The starting design was a nanobody set against a 4'-phosphopantetheinyl transferase domain-containing protein from Thalassospira, possibly a single domain of it. Everything said here about structure and binding came from computational prediction, not measurement.

Target: MLRNLALKHLGPSQAFEVSKEPSGRPVVRLSDKALMASISHSRDLVCVALGCDEQIAVGIDVEFHEPDRNIEGMIRSLGWADVGLSAGAFYNEWCLYEARFKATGITARNEQPEMCVCALAVPAQYSGMLVWASEPSDSSNR

Starting nanobody: QVQLVESGGGLVQPGRSLRLSCAASGYDLSFNSMAWYRQAPGKQRELVASITRRGRTNYADSVKGRFTISRDNGKNTVYLQMNSLKPEDTAVYYCNVKLLNYWGQGTQVTVSS

Residues are numbered sequentially along each chain, not by an antibody scheme. CDR1 lay against the target's Phe101 to Ile106, where a helix runs into a loop. CDR2 presented arginines near the target's Arg25, Glu54 and Glu135, while CDR3 and the framework reached its Glu111, Pro113 and Asp138 to Arg142. Each candidate carried nanobody mutations made on the incumbent, the best design so far.

## Candidate 1

Variant p.Asn58Asp was predicted to have lower affinity than the incumbent. Asn58 in CDR2 had hydrogen-bonded to the target's Asp138, and an aspartate there plausibly set two negative charges against each other. No reliable pose emerged to check that explanation.

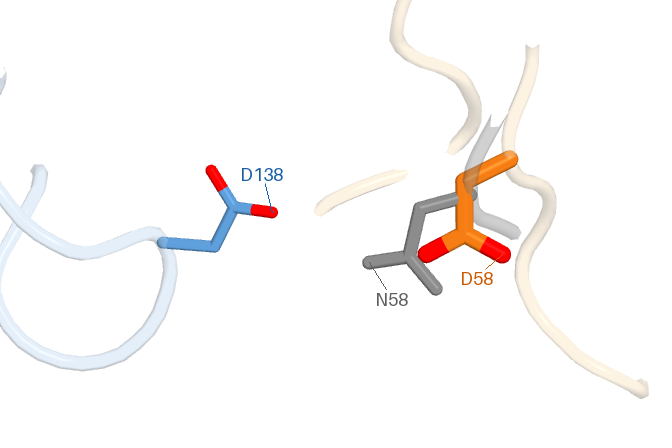
Mutation p.Asn58Asp near target Asp138, with the old side chain gray, the new one orange and target residues blue. Dashes in these pictures mark polar contacts in a single prediction; only those that persist from model to model count as bonds in the text.

## Candidate 2

With p.Asp28Leu + p.Ser30Thr, the nanobody was modelled as binding more tightly, and it became the incumbent. In CDR1, Asp28 had made no consistent contact, whereas Leu28 packed against the target's Phe101 and Thr107 and formed a backbone hydrogen bond with Gly105. Thr30 settled against target Ser23, which the serine had only grazed.

Nanobody Val2 and Gly26 also gained contacts, while a few others went, including Asn58's hydrogen bond. Added nonpolar contact probably helped, but the two mutations' shares could not be separated.

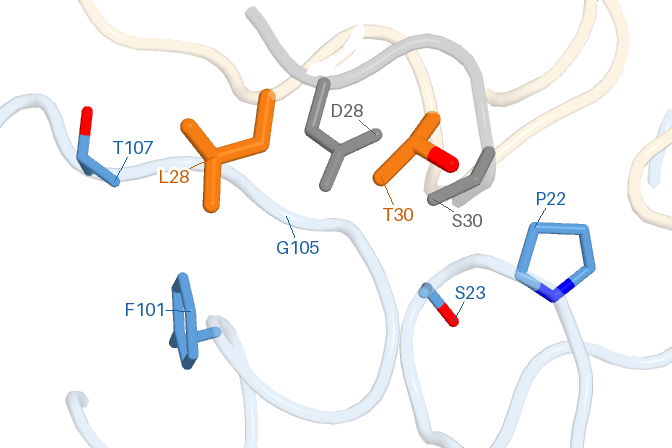
Mutations p.Asp28Leu + p.Ser30Thr with target Ser23, Phe101, Gly105 and Thr107.

## Candidate 3

The p.Tyr27Leu variant was expected to bind more strongly than the incumbent, and replaced it. Tyr27 in CDR1 had rested on the target's Gly105 and Ile106, with a backbone hydrogen bond to Thr107. Leu27 kept only the Ile106 contact. The contacts did not explain the gain, though an aliphatic chain may have fitted this loop more easily than a ring.

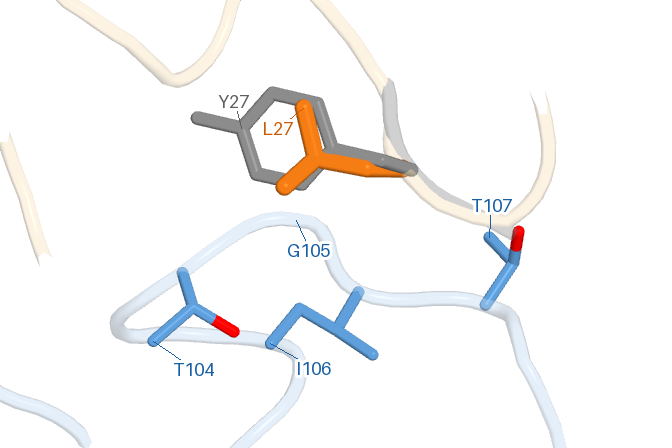
Mutation p.Tyr27Leu beside target Gly105, Ile106 and Thr107.

## Candidate 4

For p.Asn32His, computed affinity was higher, and the mutation was carried forward. Asn32 in CDR1 had hydrogen-bonded to the backbone of target Thr104. Histidine kept that bond and also packed against the threonine. A ring able to do both apparently outweighed the contacts lost at nanobody Phe31, Ser33 and Arg53.

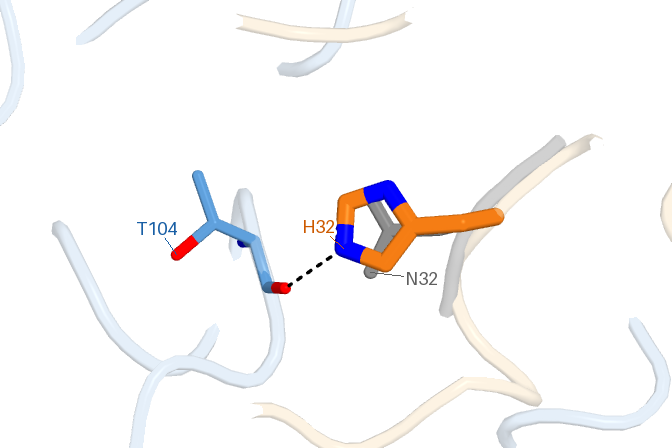
Mutation p.Asn32His next to target Thr104.

## Candidate 5

Carrying p.Phe31Tyr + p.Tyr102His, the nanobody was predicted to bind far more loosely. Tyr31 in CDR1 kept most of the phenylalanine's packing but lost its backbone hydrogen bond to target Arg25. In CDR3, Tyr102 had both packed against and hydrogen-bonded to target Glu111, whereas the shorter histidine found no lasting contact. Either mutation could have contributed.

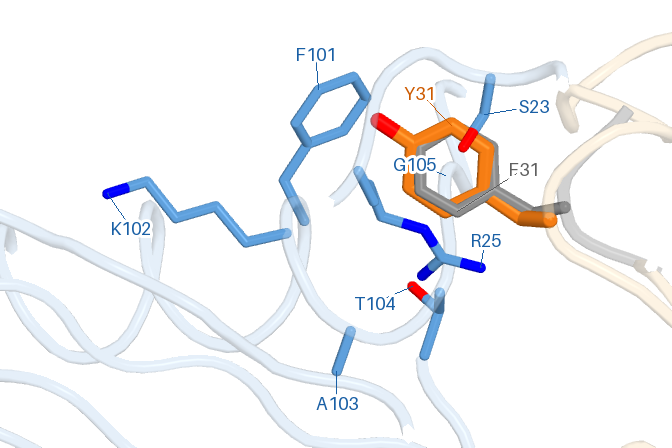
Mutation p.Phe31Tyr among target Ser23, Arg25 and Phe101 to Gly105.

## Candidate 6

The p.Leu100Tyr + p.Tyr102Asn variant was expected to show much weaker binding than the incumbent. These CDR3 positions had supplied packing on target Pro113 and the hydrogen bond to Glu111. Extra bulk at 100 or lost reach at 102 might have been responsible, but the pose was too uncertain to tell.

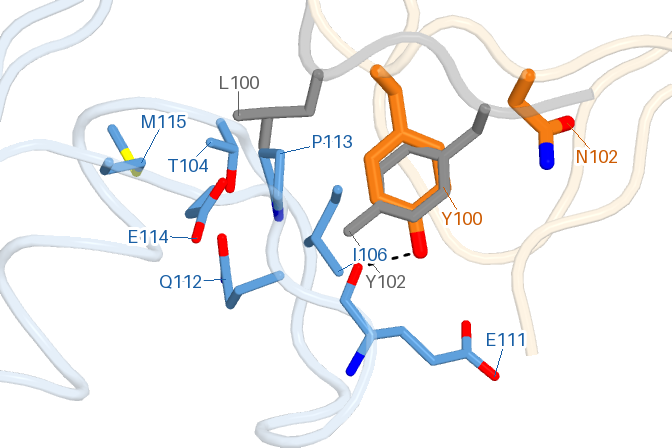
Mutations p.Leu100Tyr + p.Tyr102Asn near target Ile106, Glu111 and Pro113.

## Candidate 7

Variant p.Leu27Met had a predicted affinity similar to the incumbent's. Methionine lay against target Ile106 just as leucine had, suggesting that either nonaromatic, hydrophobic chain would serve. Leu27 stayed.

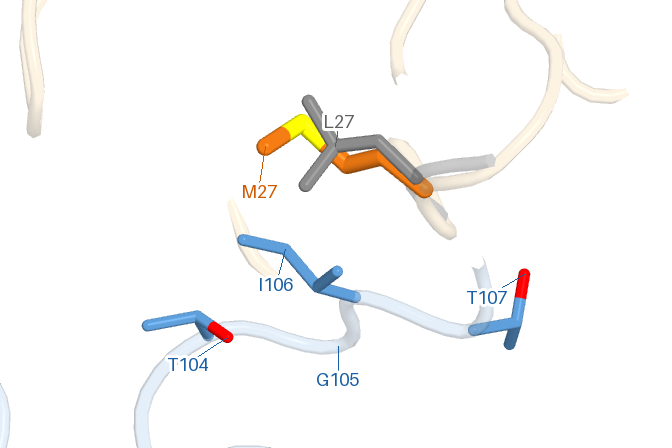
Mutation p.Leu27Met beside target Ile106.

## Candidate 8

With p.Arg54Gly, modelled binding was looser. In the incumbent, this CDR2 arginine formed a salt bridge with target Glu21, hydrogen-bonded to the Lys20 backbone and packed against Pro22. Glycine, lacking a side chain, held none of these. A new salt bridge from nanobody Arg56 to target Glu54 apparently did not compensate.

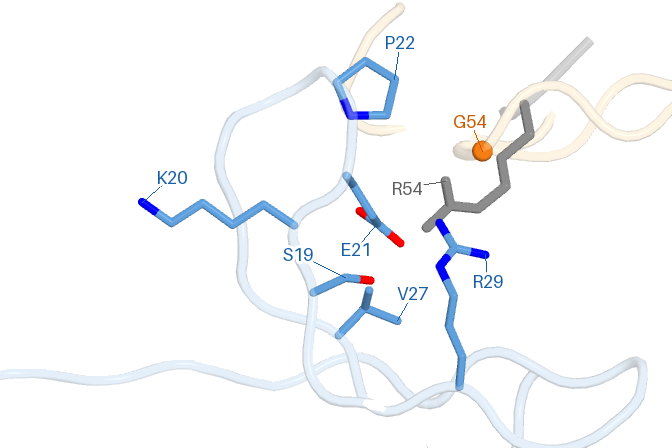
Mutation p.Arg54Gly near target Lys20, Glu21 and Pro22.

## Candidate 9

The p.Gly26Asn variant was expected to bind on par with the incumbent and was not kept. Gly26 in CDR1 had made backbone hydrogen bonds to target Thr107 and Ala108. Asparagine retained those to Thr107 and exchanged the Ala108 bond for packing, seemingly an even trade at a site held mainly through the backbone.

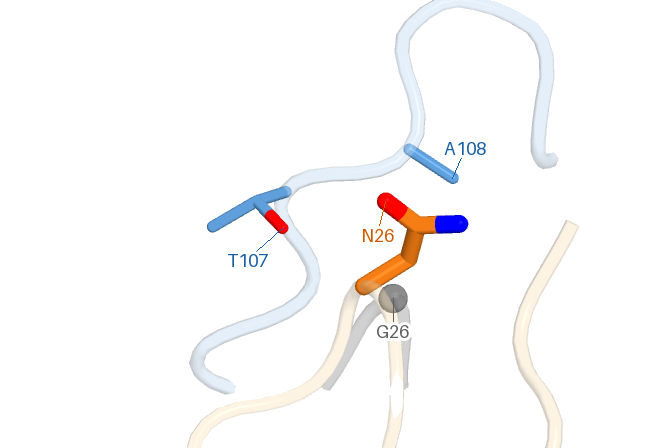
Mutation p.Gly26Asn with target Thr107 and Ala108.

## Candidate 10

For p.Arg54Ala + p.Asn101Thr, computed affinity was far lower. Ala54 gave up the arginine's hold on target Lys20 to Pro22, and nanobody Thr30 and Phe31 lost contact with target Ser23. Position 101 in CDR3 only brushed the target with either residue. Losing the arginine probably contributed, as it had with glycine, but the threonine's part remained unresolved.

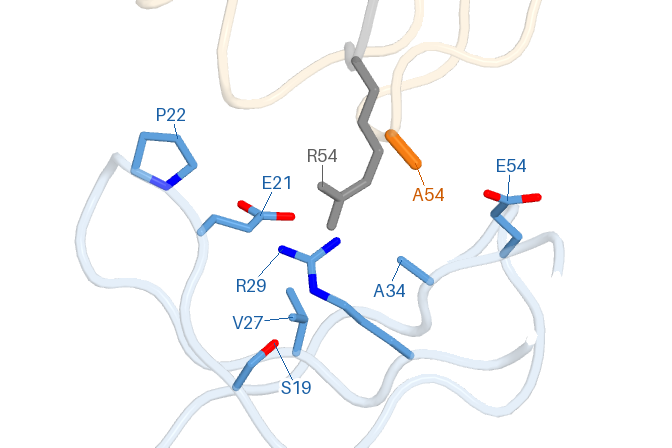
Mutation p.Arg54Ala near target Glu21, Pro22, Ala34 and Glu54.

## Candidate 11

With p.Leu28Ala, the nanobody was predicted to bind more loosely. Alanine preserved the backbone hydrogen bond to target Gly105 but lost the packing on Phe101, Gly105 and Thr107. This suggested that the leucine side chain itself mattered, by covering nonpolar surface beyond a methyl group's reach.

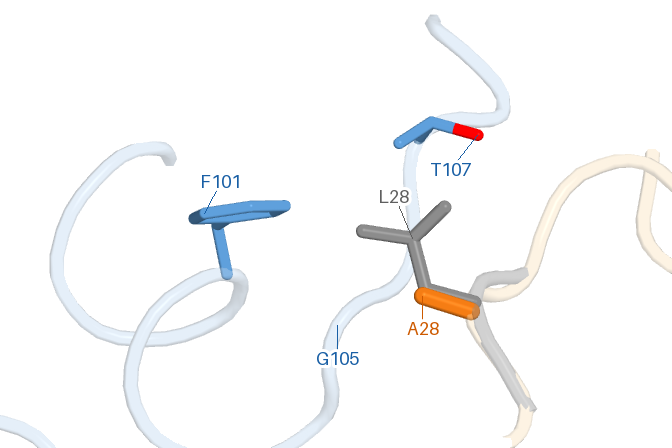
Mutation p.Leu28Ala facing target Phe101, Gly105 and Thr107.

## Candidate 12

The p.Leu99His variant was expected to bind far more weakly than the incumbent. Leu99 in CDR3 had nestled against the target's Ala57, Ala133, Ser134 and Glu135. Histidine contacted only Glu135, adding a hydrogen bond, and neighbouring Lys98 and Leu100 lost packing too. One polar bond seemed a poor substitute for filling this alanine-lined patch.

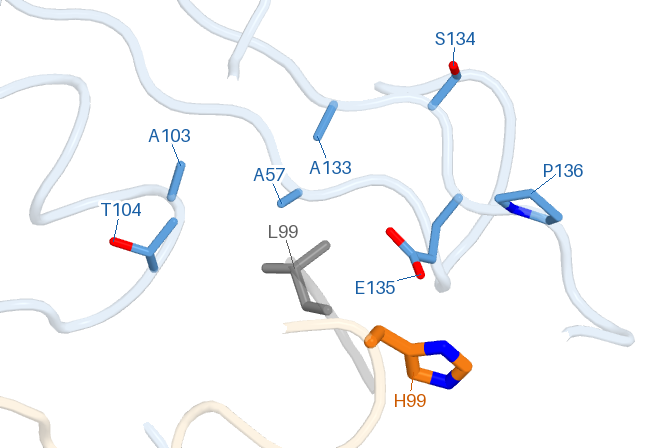
Mutation p.Leu99His among target Ala57, Ala133, Ser134 and Glu135.

## Candidate 13

Variant p.Phe31Tyr, this time alone, had a modelled affinity similar to the incumbent's and was not adopted. Tyrosine reproduced the packing on target Ser23, Arg25 and Ala103 to Gly105, along with the backbone hydrogen bond to Arg25. Candidate 5's large drop therefore probably came from p.Tyr102His, alone or in combination.

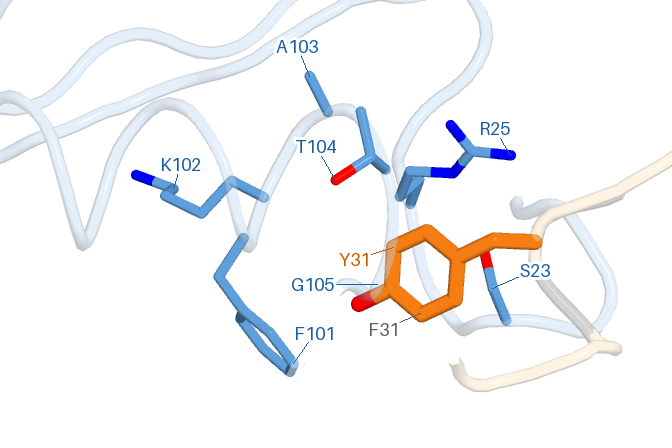
Mutation p.Phe31Tyr with target Ser23, Arg25 and Ala103 to Gly105.

## Candidate 14

With p.Leu27Phe, predicted binding was looser. Phenylalanine still touched target Ile106, and nanobody Leu100 gained contact there, but Val2 lost its packing on Ile106 and Tyr102 its packing on Glu111. The ring may have crowded its neighbours, consistent with both aromatic residues at 27 faring worse than leucine.

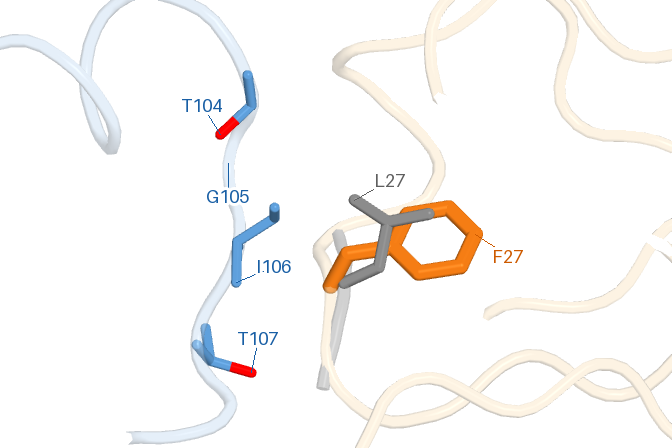
Mutation p.Leu27Phe beside target Ile106.

## Candidate 15

The p.Asn96Tyr variant was expected to match the incumbent's binding, and Asn96 stayed. This CDR3 asparagine had hydrogen-bonded to target Asn141, whereas tyrosine merely skimmed Pro136. The bond was either dispensable or offset by new packing from nanobody Lys98 and Leu99.

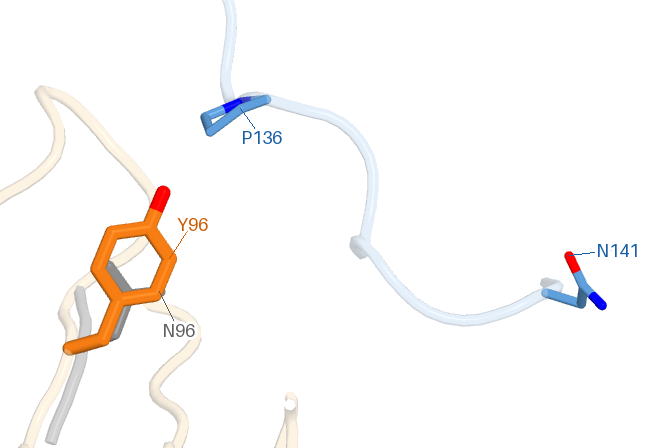
Mutation p.Asn96Tyr near target Pro136 and Asn141.

## Candidate 16

For p.Ser33Asp, computed affinity was about the same, so the incumbent stood. Ser33 in CDR1 had only marginal contact with target Glu135, and aspartate brought a like charge close to it. The contacts did not show why this was tolerated, though nearby positive residues on the nanobody may have softened the repulsion.

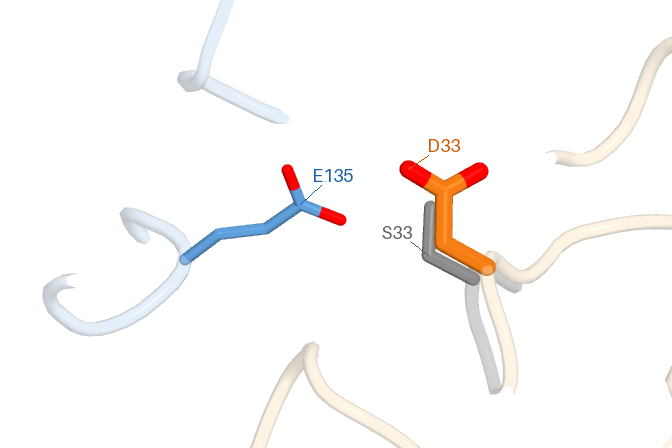
Mutation p.Ser33Asp near target Glu135.

## Candidate 17

With p.Arg54Tyr, the nanobody was predicted to bind more loosely. Tyrosine packed against target Ala34 and hydrogen-bonded to target Glu54, but abandoned Lys20 to Pro22, and nanobody Arg53 lost its packing on Glu21. Since small and large neutral replacements both fell short, arginine's charge and reach appeared to matter more than bulk.

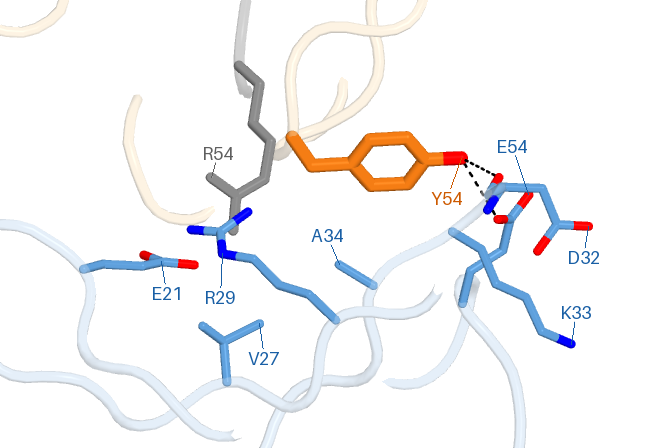
Mutation p.Arg54Tyr among target Glu21, Ala34 and Glu54.

## The final design

Candidate 4 was the best overall, carrying p.Tyr27Leu + p.Asp28Leu + p.Ser30Thr + p.Asn32His, all in CDR1. It was predicted to bind far better than the starting design, with a confidently modelled interface.

Final nanobody: QVQLVESGGGLVQPGRSLRLSCAASGLLLTFHSMAWYRQAPGKQRELVASITRRGRTNYADSVKGRFTISRDNGKNTVYLQMNSLKPEDTAVYYCNVKLLNYWGQGTQVTVSS

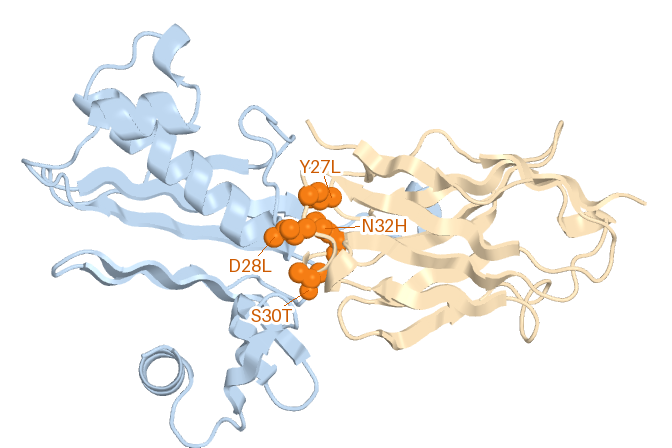
The final complex, with the target pale blue, the nanobody pale orange and side chains that differ from the start as orange spheres.

The predictions favored a CDR1 fitted closely to the target's Phe101 to Ala108. That meant leucine or methionine at nanobody position 27, leucine at 28, and histidine at 32 to both bond and pack with target Thr104. Either phenylalanine or tyrosine served at 31, while Thr30 was never tested alone. Beyond CDR1, they favored a long, positive side chain at 54 for target Glu21, hydrophobic leucine at 99 for the Ala57 and Ala133 patch, and probably tyrosine at 102 for Glu111.

They disfavored aromatic rings at 27, alanine at 28, neutral replacements at 54, histidine at 99 and, less certainly, aspartate at 58 facing target Asp138. The mutations tried at 26, 33 and 96 made little predicted difference.